The target is the translation elongation factor EFTu/EF1A C-terminal domain-containing protein from Deinococcus.

Target sequence: MQENRGKEQPDVAAEISYLSPDRGRKSGIQSGAWSHLHYQNETWHVWQHFKDTAWVWPGETHTVYLSFQYPLLQVGRLDVGTTFVLVEGARVVAYGKVTQLLHLAENTEQQRTSPFQEVQE

Starting antibody Fv, numbered sequentially along each chain: VH: EVQLVESGGVVVQPGGSLRLSCAASGFTIDLYGMSWVRQAPGKGLEWVSLIFNEGNLIYYADSVKGRFTISRDNSKNSLYLQMSSLRAEDTALYYCASPDPDDDNYYYSAMAVWGKGTTVTVSS VL: DIQMTQSPSSLSASVGDRVTITCQASQVIGNYLNWYQQKPGKAPKLLIYDATSLHTGVPSRFSGSGSGTDFTFTISSLQPEDIATYYCQQVYGYPWTFGPGTKVDIK

Co-folded model of the target and the binder:
Amino acid sequence: MQENRGKEQPDVAAEISYLSPDRGRKSGIQSGAWSHLHYQNETWHVWQHFKDTAWVWPGETHTVYLSFQYPLLQVGRLDVGTTFVLVEGARVVAYGKVTQLLHLAENTEQQRTSPFQEVQE
Amino acid sequence: EVQLVESGGVVVQPGGSLRLSCAASGFTIDLYGMSWVRQAPGKGLEWVSLIFNEGNLIYYADSVKGRFTISRDNSKNSLYLQMSSLRAEDTALYYCASPDPDDDNYYYSAMAVWGKGTTVTVSS
Amino acid sequence: DIQMTQSPSSLSASVGDRVTITCQASQVIGNYLNWYQQKPGKAPKLLIYDATSLHTGVPSRFSGSGSGTDFTFTISSLQPEDIATYYCQQVYGYPWTFGPGTKVDIK
């Protein structure tokens, strides 16, 4: 079972700009939300945690902590400056750019040395 | 009125190439993911391909990957399907489909607007 | 890929009958399931999205339920104009996949 590492042990920080309601989501996103992140032709599951608020709203730009379901699989691909999109179905809902590598290296080492645990969606 | 009209379906030989077009009217496609869906004679529906509102994100069914290319031209309000290396099993009625531009359900990838389809026949 | 199955493959019922069609996914797909109606010679028509939500203009006799892997589509009182093939579709993962369809006829 994968753990949501929250804002205490996130893999990276990113600046994320959420599309306005006429292009993206109509409603806000609560900190801790499960999302789909697409970059380099692959889609990954992430949790979003917000630095300064419990909610973000369409049309806003925020610093967001991201925790990947499988941080080990991001090694060699994810770096400061990597751009990505958040998606819901066939619609892009946000654009993002990695600004810091926080605990990614620690979290990949922990995942590599731990027995595999079943991850549920 | 919101409408999608497919065109370009013809009879073509195996190994041939063909480009299908889908023209939208009554709405602009700029903000929507657009799909091709096909239906072989007497068979069920098969999703073929999708291109996101942001045209750099594209997916294909395994059966057509490497042979078909979806594209969009928002300035012409049109969707395209370039088909190559055509096979007999590609014979089908090809539909263009989109979300309903007047409904929020399109955030959930629902295909609410369909054309009448254009027929592709691959035969010797 | 996520495989979708439907049951039954076909059925015949009388006007006014309650009709139930099931759809099953090969893995958990949450609520990312749509139902379509296709009448003979026509393009598909969206009836239900997000497993349970009726598309605008769809009669209230149509409904959907379920989540996860097991989904049910119901016509509460079958009408003559409901002769069609009904398809479920998962939109959780790519490639998107349809169920094989359920043909509904009137006795």

All structures and changes in binding described here come from computation, not from measurement.

Q: Light-chain Y94, in CDR-L3, only grazes the target's A90. What is the effect of Y94R on affinity, relative to the starting design as the current lead?

A: Predicted affinity decreases. The variant cannot be placed reliably on the target, so its contacts are unknown. A flexible, charged arginine may be a poor substitute for an aromatic ring beside this small nonpolar residue.

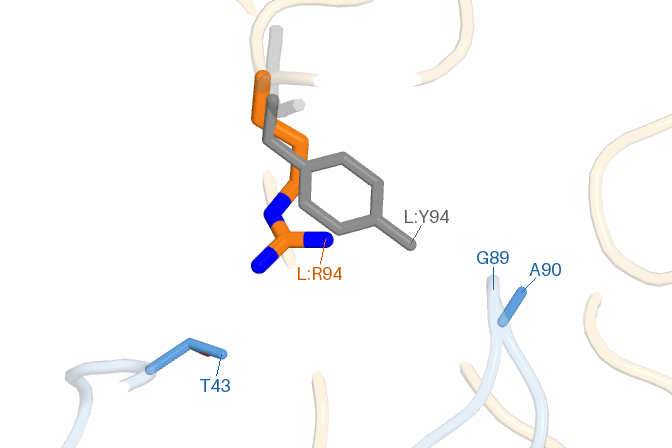
Light-chain Y94R is overlaid on the earlier design's pose near target T43, G89 and A90, with the old side chain gray, the new one orange and target residues blue. Each close-up shows one of several predicted models, with close polar atoms joined by dashes; the text counts only contacts that most of the models share.

Q: Heavy-chain N53, in CDR-H2, lies against the target's R91 and hydrogen bonds to the backbone of V92. Does the N53D variant bind more tightly than the current lead?

A: No; predicted binding is weaker, and no dependable pose emerges. Aspartate is almost the same shape as asparagine, but its side chain cannot donate a hydrogen bond. That loss may outweigh any attraction to the target's nearby arginines.

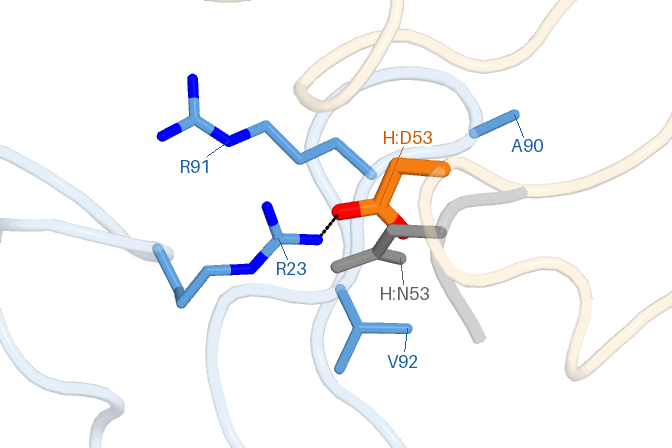
Heavy-chain N53D is shown with target R23, A90, R91 and V92.

Q: Does N53L, which replaces the same heavy-chain contact with target R91 and V92, damage the interface?

A: Yes, modelled binding likely suffers, and the binder's position becomes uncertain. Leucine has similar bulk but no polar group, so it would leave the target's backbone without its hydrogen-bonding partner.

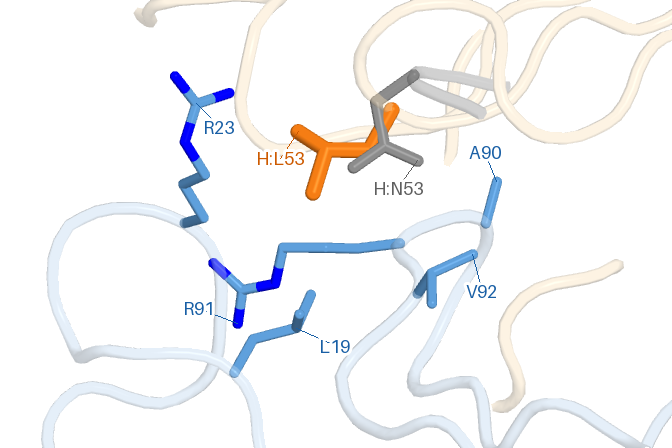
Heavy-chain N53L is shown with target L19, R23, A90, R91 and V92.

Q: Heavy-chain L50, in CDR-H2, rests against A90 in a target loop. Does L50D retain, exceed or fall short of the current lead's binding?

A: It is predicted to fall short, with no trustworthy pose to inspect. Alanine offers a carboxylate nothing to pair with, so trading a nonpolar contact for a partly buried charge is probably costly.

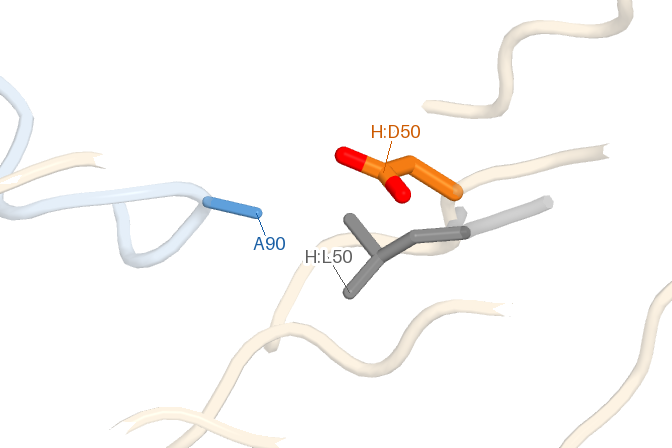
Heavy-chain L50D is shown with target A90.

Q: How does heavy-chain N53A, which trims the side chain that meets target R91 and V92, affect affinity?

A: Computed affinity decreases, and the binding arrangement is unresolved. Alanine is unlikely to clash, which suggests that the asparagine makes a useful contribution of its own, through its amide and its contact with the target's R91.

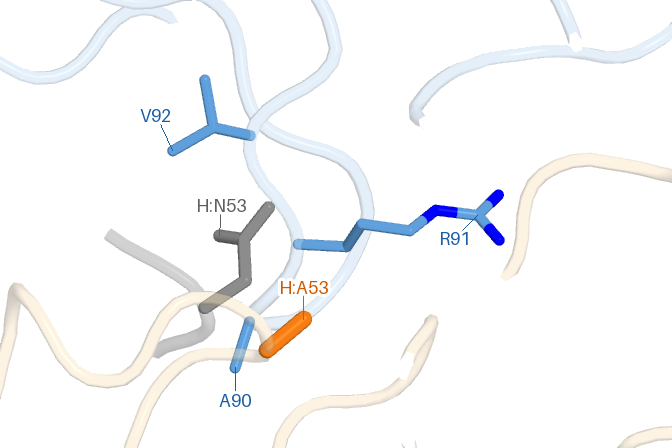
Heavy-chain N53A is shown with target A90, R91 and V92.

Q: With L50F in place of the heavy-chain leucine touching target A90, does the binder hold more tightly than the current lead?

A: No; binding is expected to be weaker, and the complex cannot be modelled with confidence. Phenylalanine keeps the position nonpolar, but its broad, rigid ring may not fit the space. Shape seems to matter here as well as hydrophobicity.

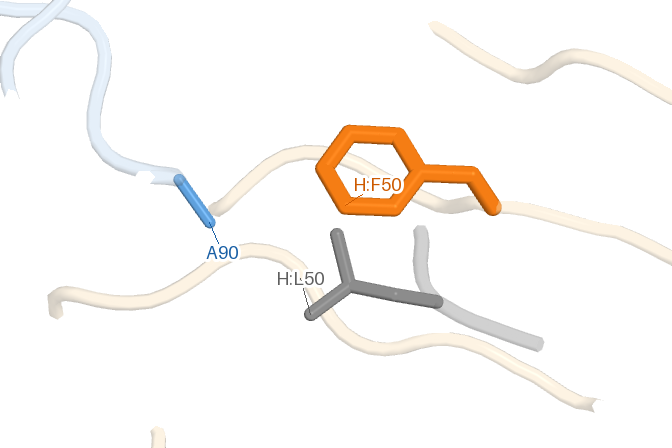
Heavy-chain L50F is shown with target A90.

Q: Is the interface harmed by heavy-chain N53F, which puts an aromatic ring where the asparagine meets target R91 and V92?

A: Yes, predicted binding suffers, and no reliable pose is found. A ring can stack on arginine, but this one removes the side-chain hydrogen bond and may crowd the target's backbone.

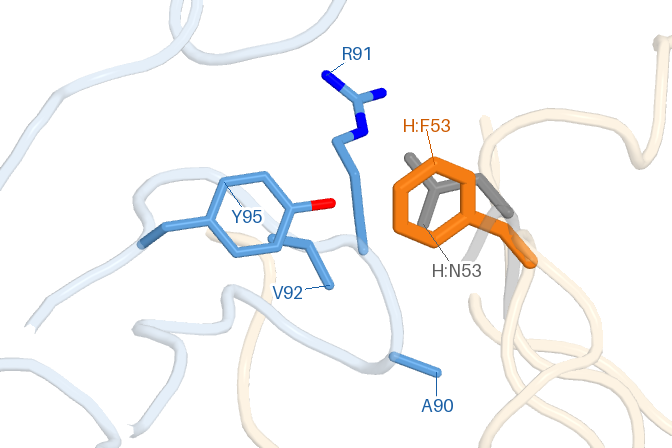
Heavy-chain N53F is shown with target A90, R91, V92 and Y95.

Q: Heavy-chain Y106, in CDR-H3, makes only glancing contact with the target's R91. Does Y106R match, surpass or trail the current lead?

A: It surpasses the lead in predicted binding, and Y106R is carried forward. The new arginine has no persistent contact with the target, so direct contacts do not explain the gain. An effect on the shape of CDR-H3 is possible but unproven.

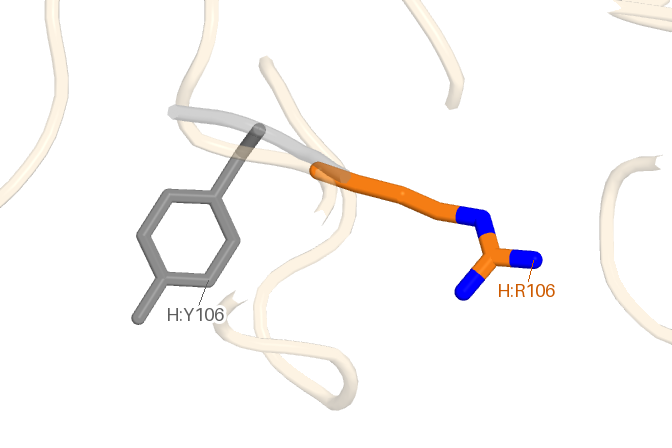
Heavy-chain Y106R is shown with the old binder laid onto the new pose, and no target residue is close enough to be drawn.

Q: In the current lead, heavy-chain N53 hydrogen bonds to the backbone of target R23 and V92, makes a backbone-to-backbone bond with A90 and lies against R91. What does N53Q do to affinity?

A: Predicted affinity decreases. Glutamine keeps the bonds to R23 and V92 and the contact with R91, but the A90 bond disappears. Elsewhere, heavy-chain Y108 gains a hydrogen bond to target R91 and light-chain Y92 gains one to target Q69, while heavy-chain E54 leaves target L19 and light-chain Y32 loses its bond to target H36. The amide appears to suit this site, but its longer reach probably disturbs the surrounding fit.

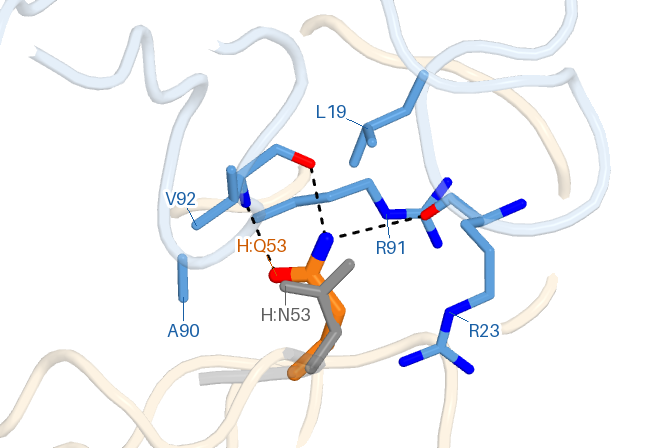
Heavy-chain N53Q is shown with target L19, R23, A90, R91 and V92.

Q: Heavy-chain E54, in CDR-H2, forms a salt bridge with target R23, hydrogen bonds to Y95 and touches L19 and V92. Does E54L bind more tightly than the current lead?

A: No; computed binding is weaker, and the pose is uncertain. Leucine might suit the nonpolar L19 and V92, but it can form neither the salt bridge nor the hydrogen bond, which probably matter more.

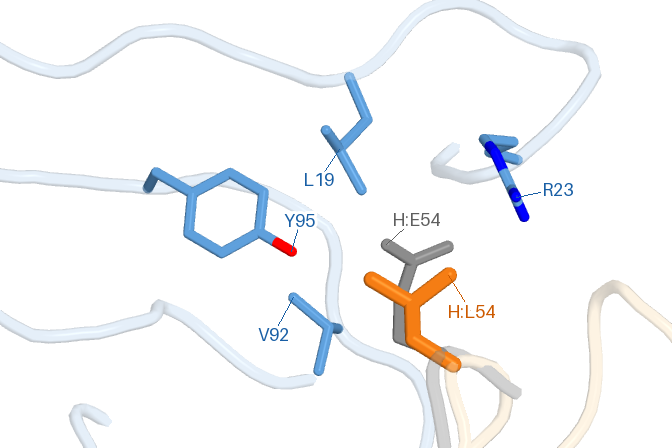
Heavy-chain E54L is shown with target L19, R23, V92 and Y95.

Q: Heavy-chain L31, in CDR-H1, leans on the target's R23 and hydrogen bonds through its own backbone to R91. Does L31N damage the interface?

A: No, it is predicted to benefit binding greatly, and L31N joins Y106R in the current lead. The asparagine still touches target R23 and now hydrogen bonds to the backbone of P21 and G24, though the bond to R91 is no longer seen. Heavy-chain D104 gains a salt bridge with target R91 and a hydrogen bond to the backbone of K26, while heavy-chain Y59 loses its bond to target H38. The target loop offers polar backbone groups that leucine cannot use, and engaging them may also help seat CDR-H3.

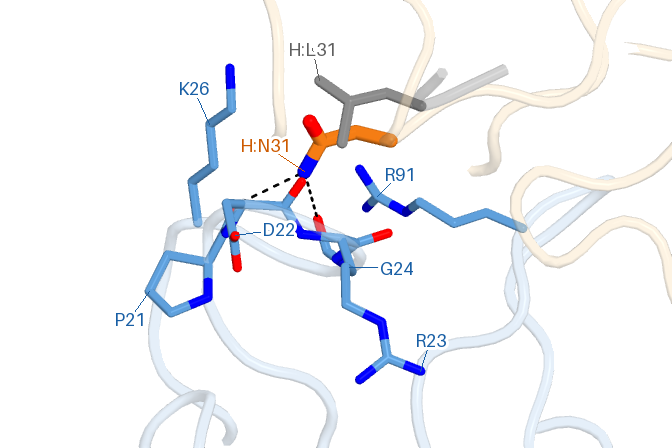
Heavy-chain L31N is shown with target P21, D22, R23, G24, K26 and R91.

Q: Heavy-chain S109, in CDR-H3, just brushes the target's G89 and A90. Does S109D retain, exceed or fall short of the current lead's binding?

A: It exceeds it in the prediction, so S109D is kept along with L31N/Y106R. The aspartate sits against G89 and hydrogen bonds to the backbone of A90. It reaches farther than serine, and its carboxylate is a good acceptor for a backbone NH, which probably turns a marginal contact into a useful one.

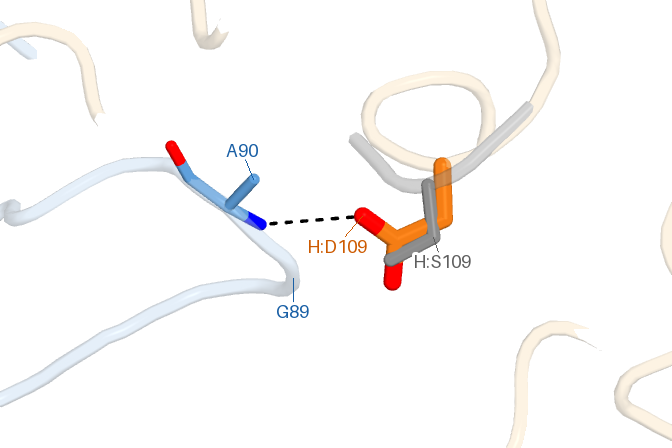
Heavy-chain S109D is shown with target G89 and A90.

Q: Heavy-chain L50 still rests on target A90 in the current lead. What is the effect of L50M on affinity?

A: Predicted affinity decreases sharply. Methionine only skims A90, and heavy-chain D109 loses its hydrogen bond to that residue. Heavy-chain N53 gains a backbone bond to A90, and heavy-chain D104 and N105 pick up contacts with target R25, but these do not compensate. Taken with the aspartate and phenylalanine results, this suggests that leucine's compact, branched, nonpolar shape is what fits here.

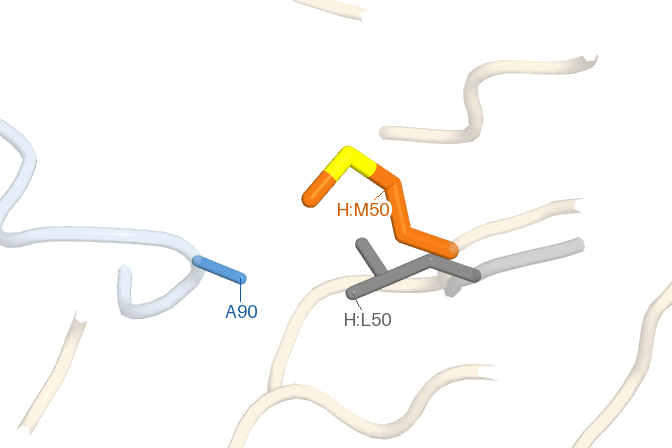
Heavy-chain L50M is shown with target A90.

Q: Heavy-chain L57, in CDR-H2, lies against H38 on a target strand. Is the L57G variant a tighter binder than the current lead?

A: No; modelled binding is weaker. Glycine makes no lasting contact with the target. Heavy-chain F52 trades target G89 and R91 for V92, and heavy-chain D109 loses touch with G89, although heavy-chain N53 gains a backbone bond to target A90 and light-chain Y32 meets target H45. Removing the leucine gives up the H38 contact and may also loosen CDR-H2.

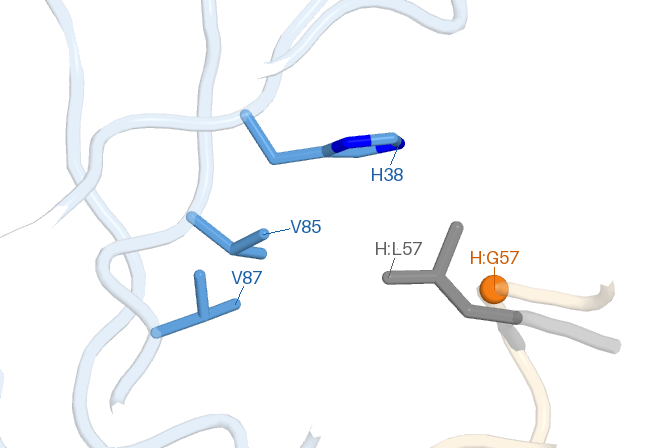
Heavy-chain L57G is shown with target H38, V85 and V87.

Q: Heavy-chain F52, in CDR-H2, spreads across the target's V87, G89, A90 and R91. Does F52L harm the interface?

A: Yes, predicted binding suffers severely. Leucine touches V87, A90, R91 and V92 but not G89, and the binder shifts on the target. Heavy-chain N31 loses its contacts with target P21, R23 and G24, bonding to the backbone of D22 instead. Heavy-chain L57 now meets target V85, and heavy-chain Y59 bonds to target T43. The flat ring likely sets the binder's position, so replacing it disrupts contacts even in another CDR.

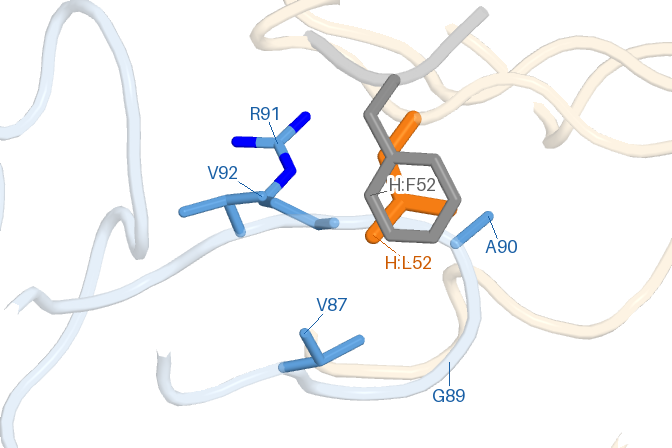
Heavy-chain F52L is shown with target V87, G89, A90, R91 and V92.

Q: Heavy-chain N56, in CDR-H2, hydrogen bonds to the target's Y95. Does N56H match, surpass or trail the current lead?

A: It trails the lead in computed binding. Histidine makes only faint contact with Y95, and the hydrogen bond is gone. Heavy-chain F52 also loses target G89, and heavy-chain L57 loses target H38. Histidine can form hydrogen bonds, but its bulkier ring probably presents the wrong geometry and nudges its neighbours.

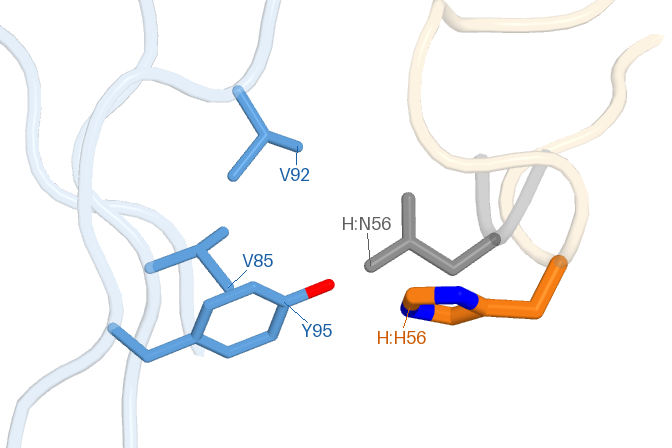
Heavy-chain N56H is shown with target V85, V92 and Y95.

Q: In the current lead, heavy-chain N53 hydrogen bonds to the backbone of target R23 and V92 and lies against R91 and V92. How does N53F affect affinity in this setting?

A: Predicted affinity drops steeply, and the binder cannot be positioned with confidence. The substitutions adopted elsewhere do not make room for this one. As before, the likely cause is a bulky ring where a small amide links two stretches of target backbone.

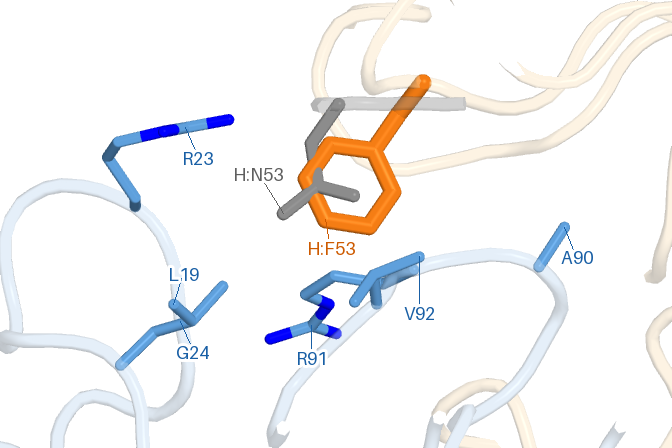
Heavy-chain N53F is shown with target L19, R23, G24, A90, R91 and V92.

The best design overall carries heavy-chain L31N/Y106R/S109D and an unchanged light chain. It is predicted to bind far better than the starting design, and its interface is modelled with confidence.

Final sequence: VH: EVQLVESGGVVVQPGGSLRLSCAASGFTIDNYGMSWVRQAPGKGLEWVSLIFNEGNLIYYADSVKGRFTISRDNSKNSLYLQMSSLRAEDTALYYCASPDPDDDNRYYDAMAVWGKGTTVTVSS VL: DIQMTQSPSSLSASVGDRVTITCQASQVIGNYLNWYQQKPGKAPKLLIYDATSLHTGVPSRFSGSGSGTDFTFTISSLQPEDIATYYCQQVYGYPWTFGPGTKVDIK

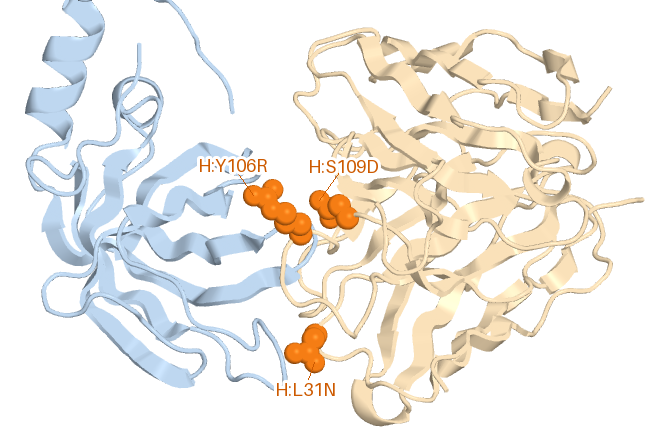
The whole final complex is shown with the target pale blue, the binder pale orange and the side chains that differ from the start as orange spheres.

The predictions favor a binder whose heavy chain grips two parts of the target: the loop from L19 to S27, and the stretch from V87 to Y95. On the nonpolar patch around target V87, G89 and A90, they favor close shape matching, with a flat aromatic ring at heavy-chain 52 and leucine at 50. Leucine at heavy-chain 57 extends the contact to target H38.

Where the target presents its backbone, the predictions favor short polar side chains. Heavy-chain N31 bonds to target P21 and G24, N53 to R23 and V92, and D109 to A90, while heavy-chain N56 similarly bonds to the target's Y95. Acidic residues suit the target's arginines: heavy-chain E54 pairs with R23 and also bonds to Y95, and heavy-chain D104, though never substituted, pairs with R91 and bonds to K26 and S27. Arginine is favored over tyrosine at heavy-chain 106, for reasons the contacts leave open.

The predictions argue against making heavy-chain 53 charged, nonpolar or longer, and against charge, a ring or an unbranched chain at 50. They also disfavor leucine at heavy-chain 52 or 54, histidine at 56, glycine at 57 and arginine at light-chain 94. Even substitutions that look conservative, such as heavy-chain L50M and F52L, can carry a large predicted cost on this surface.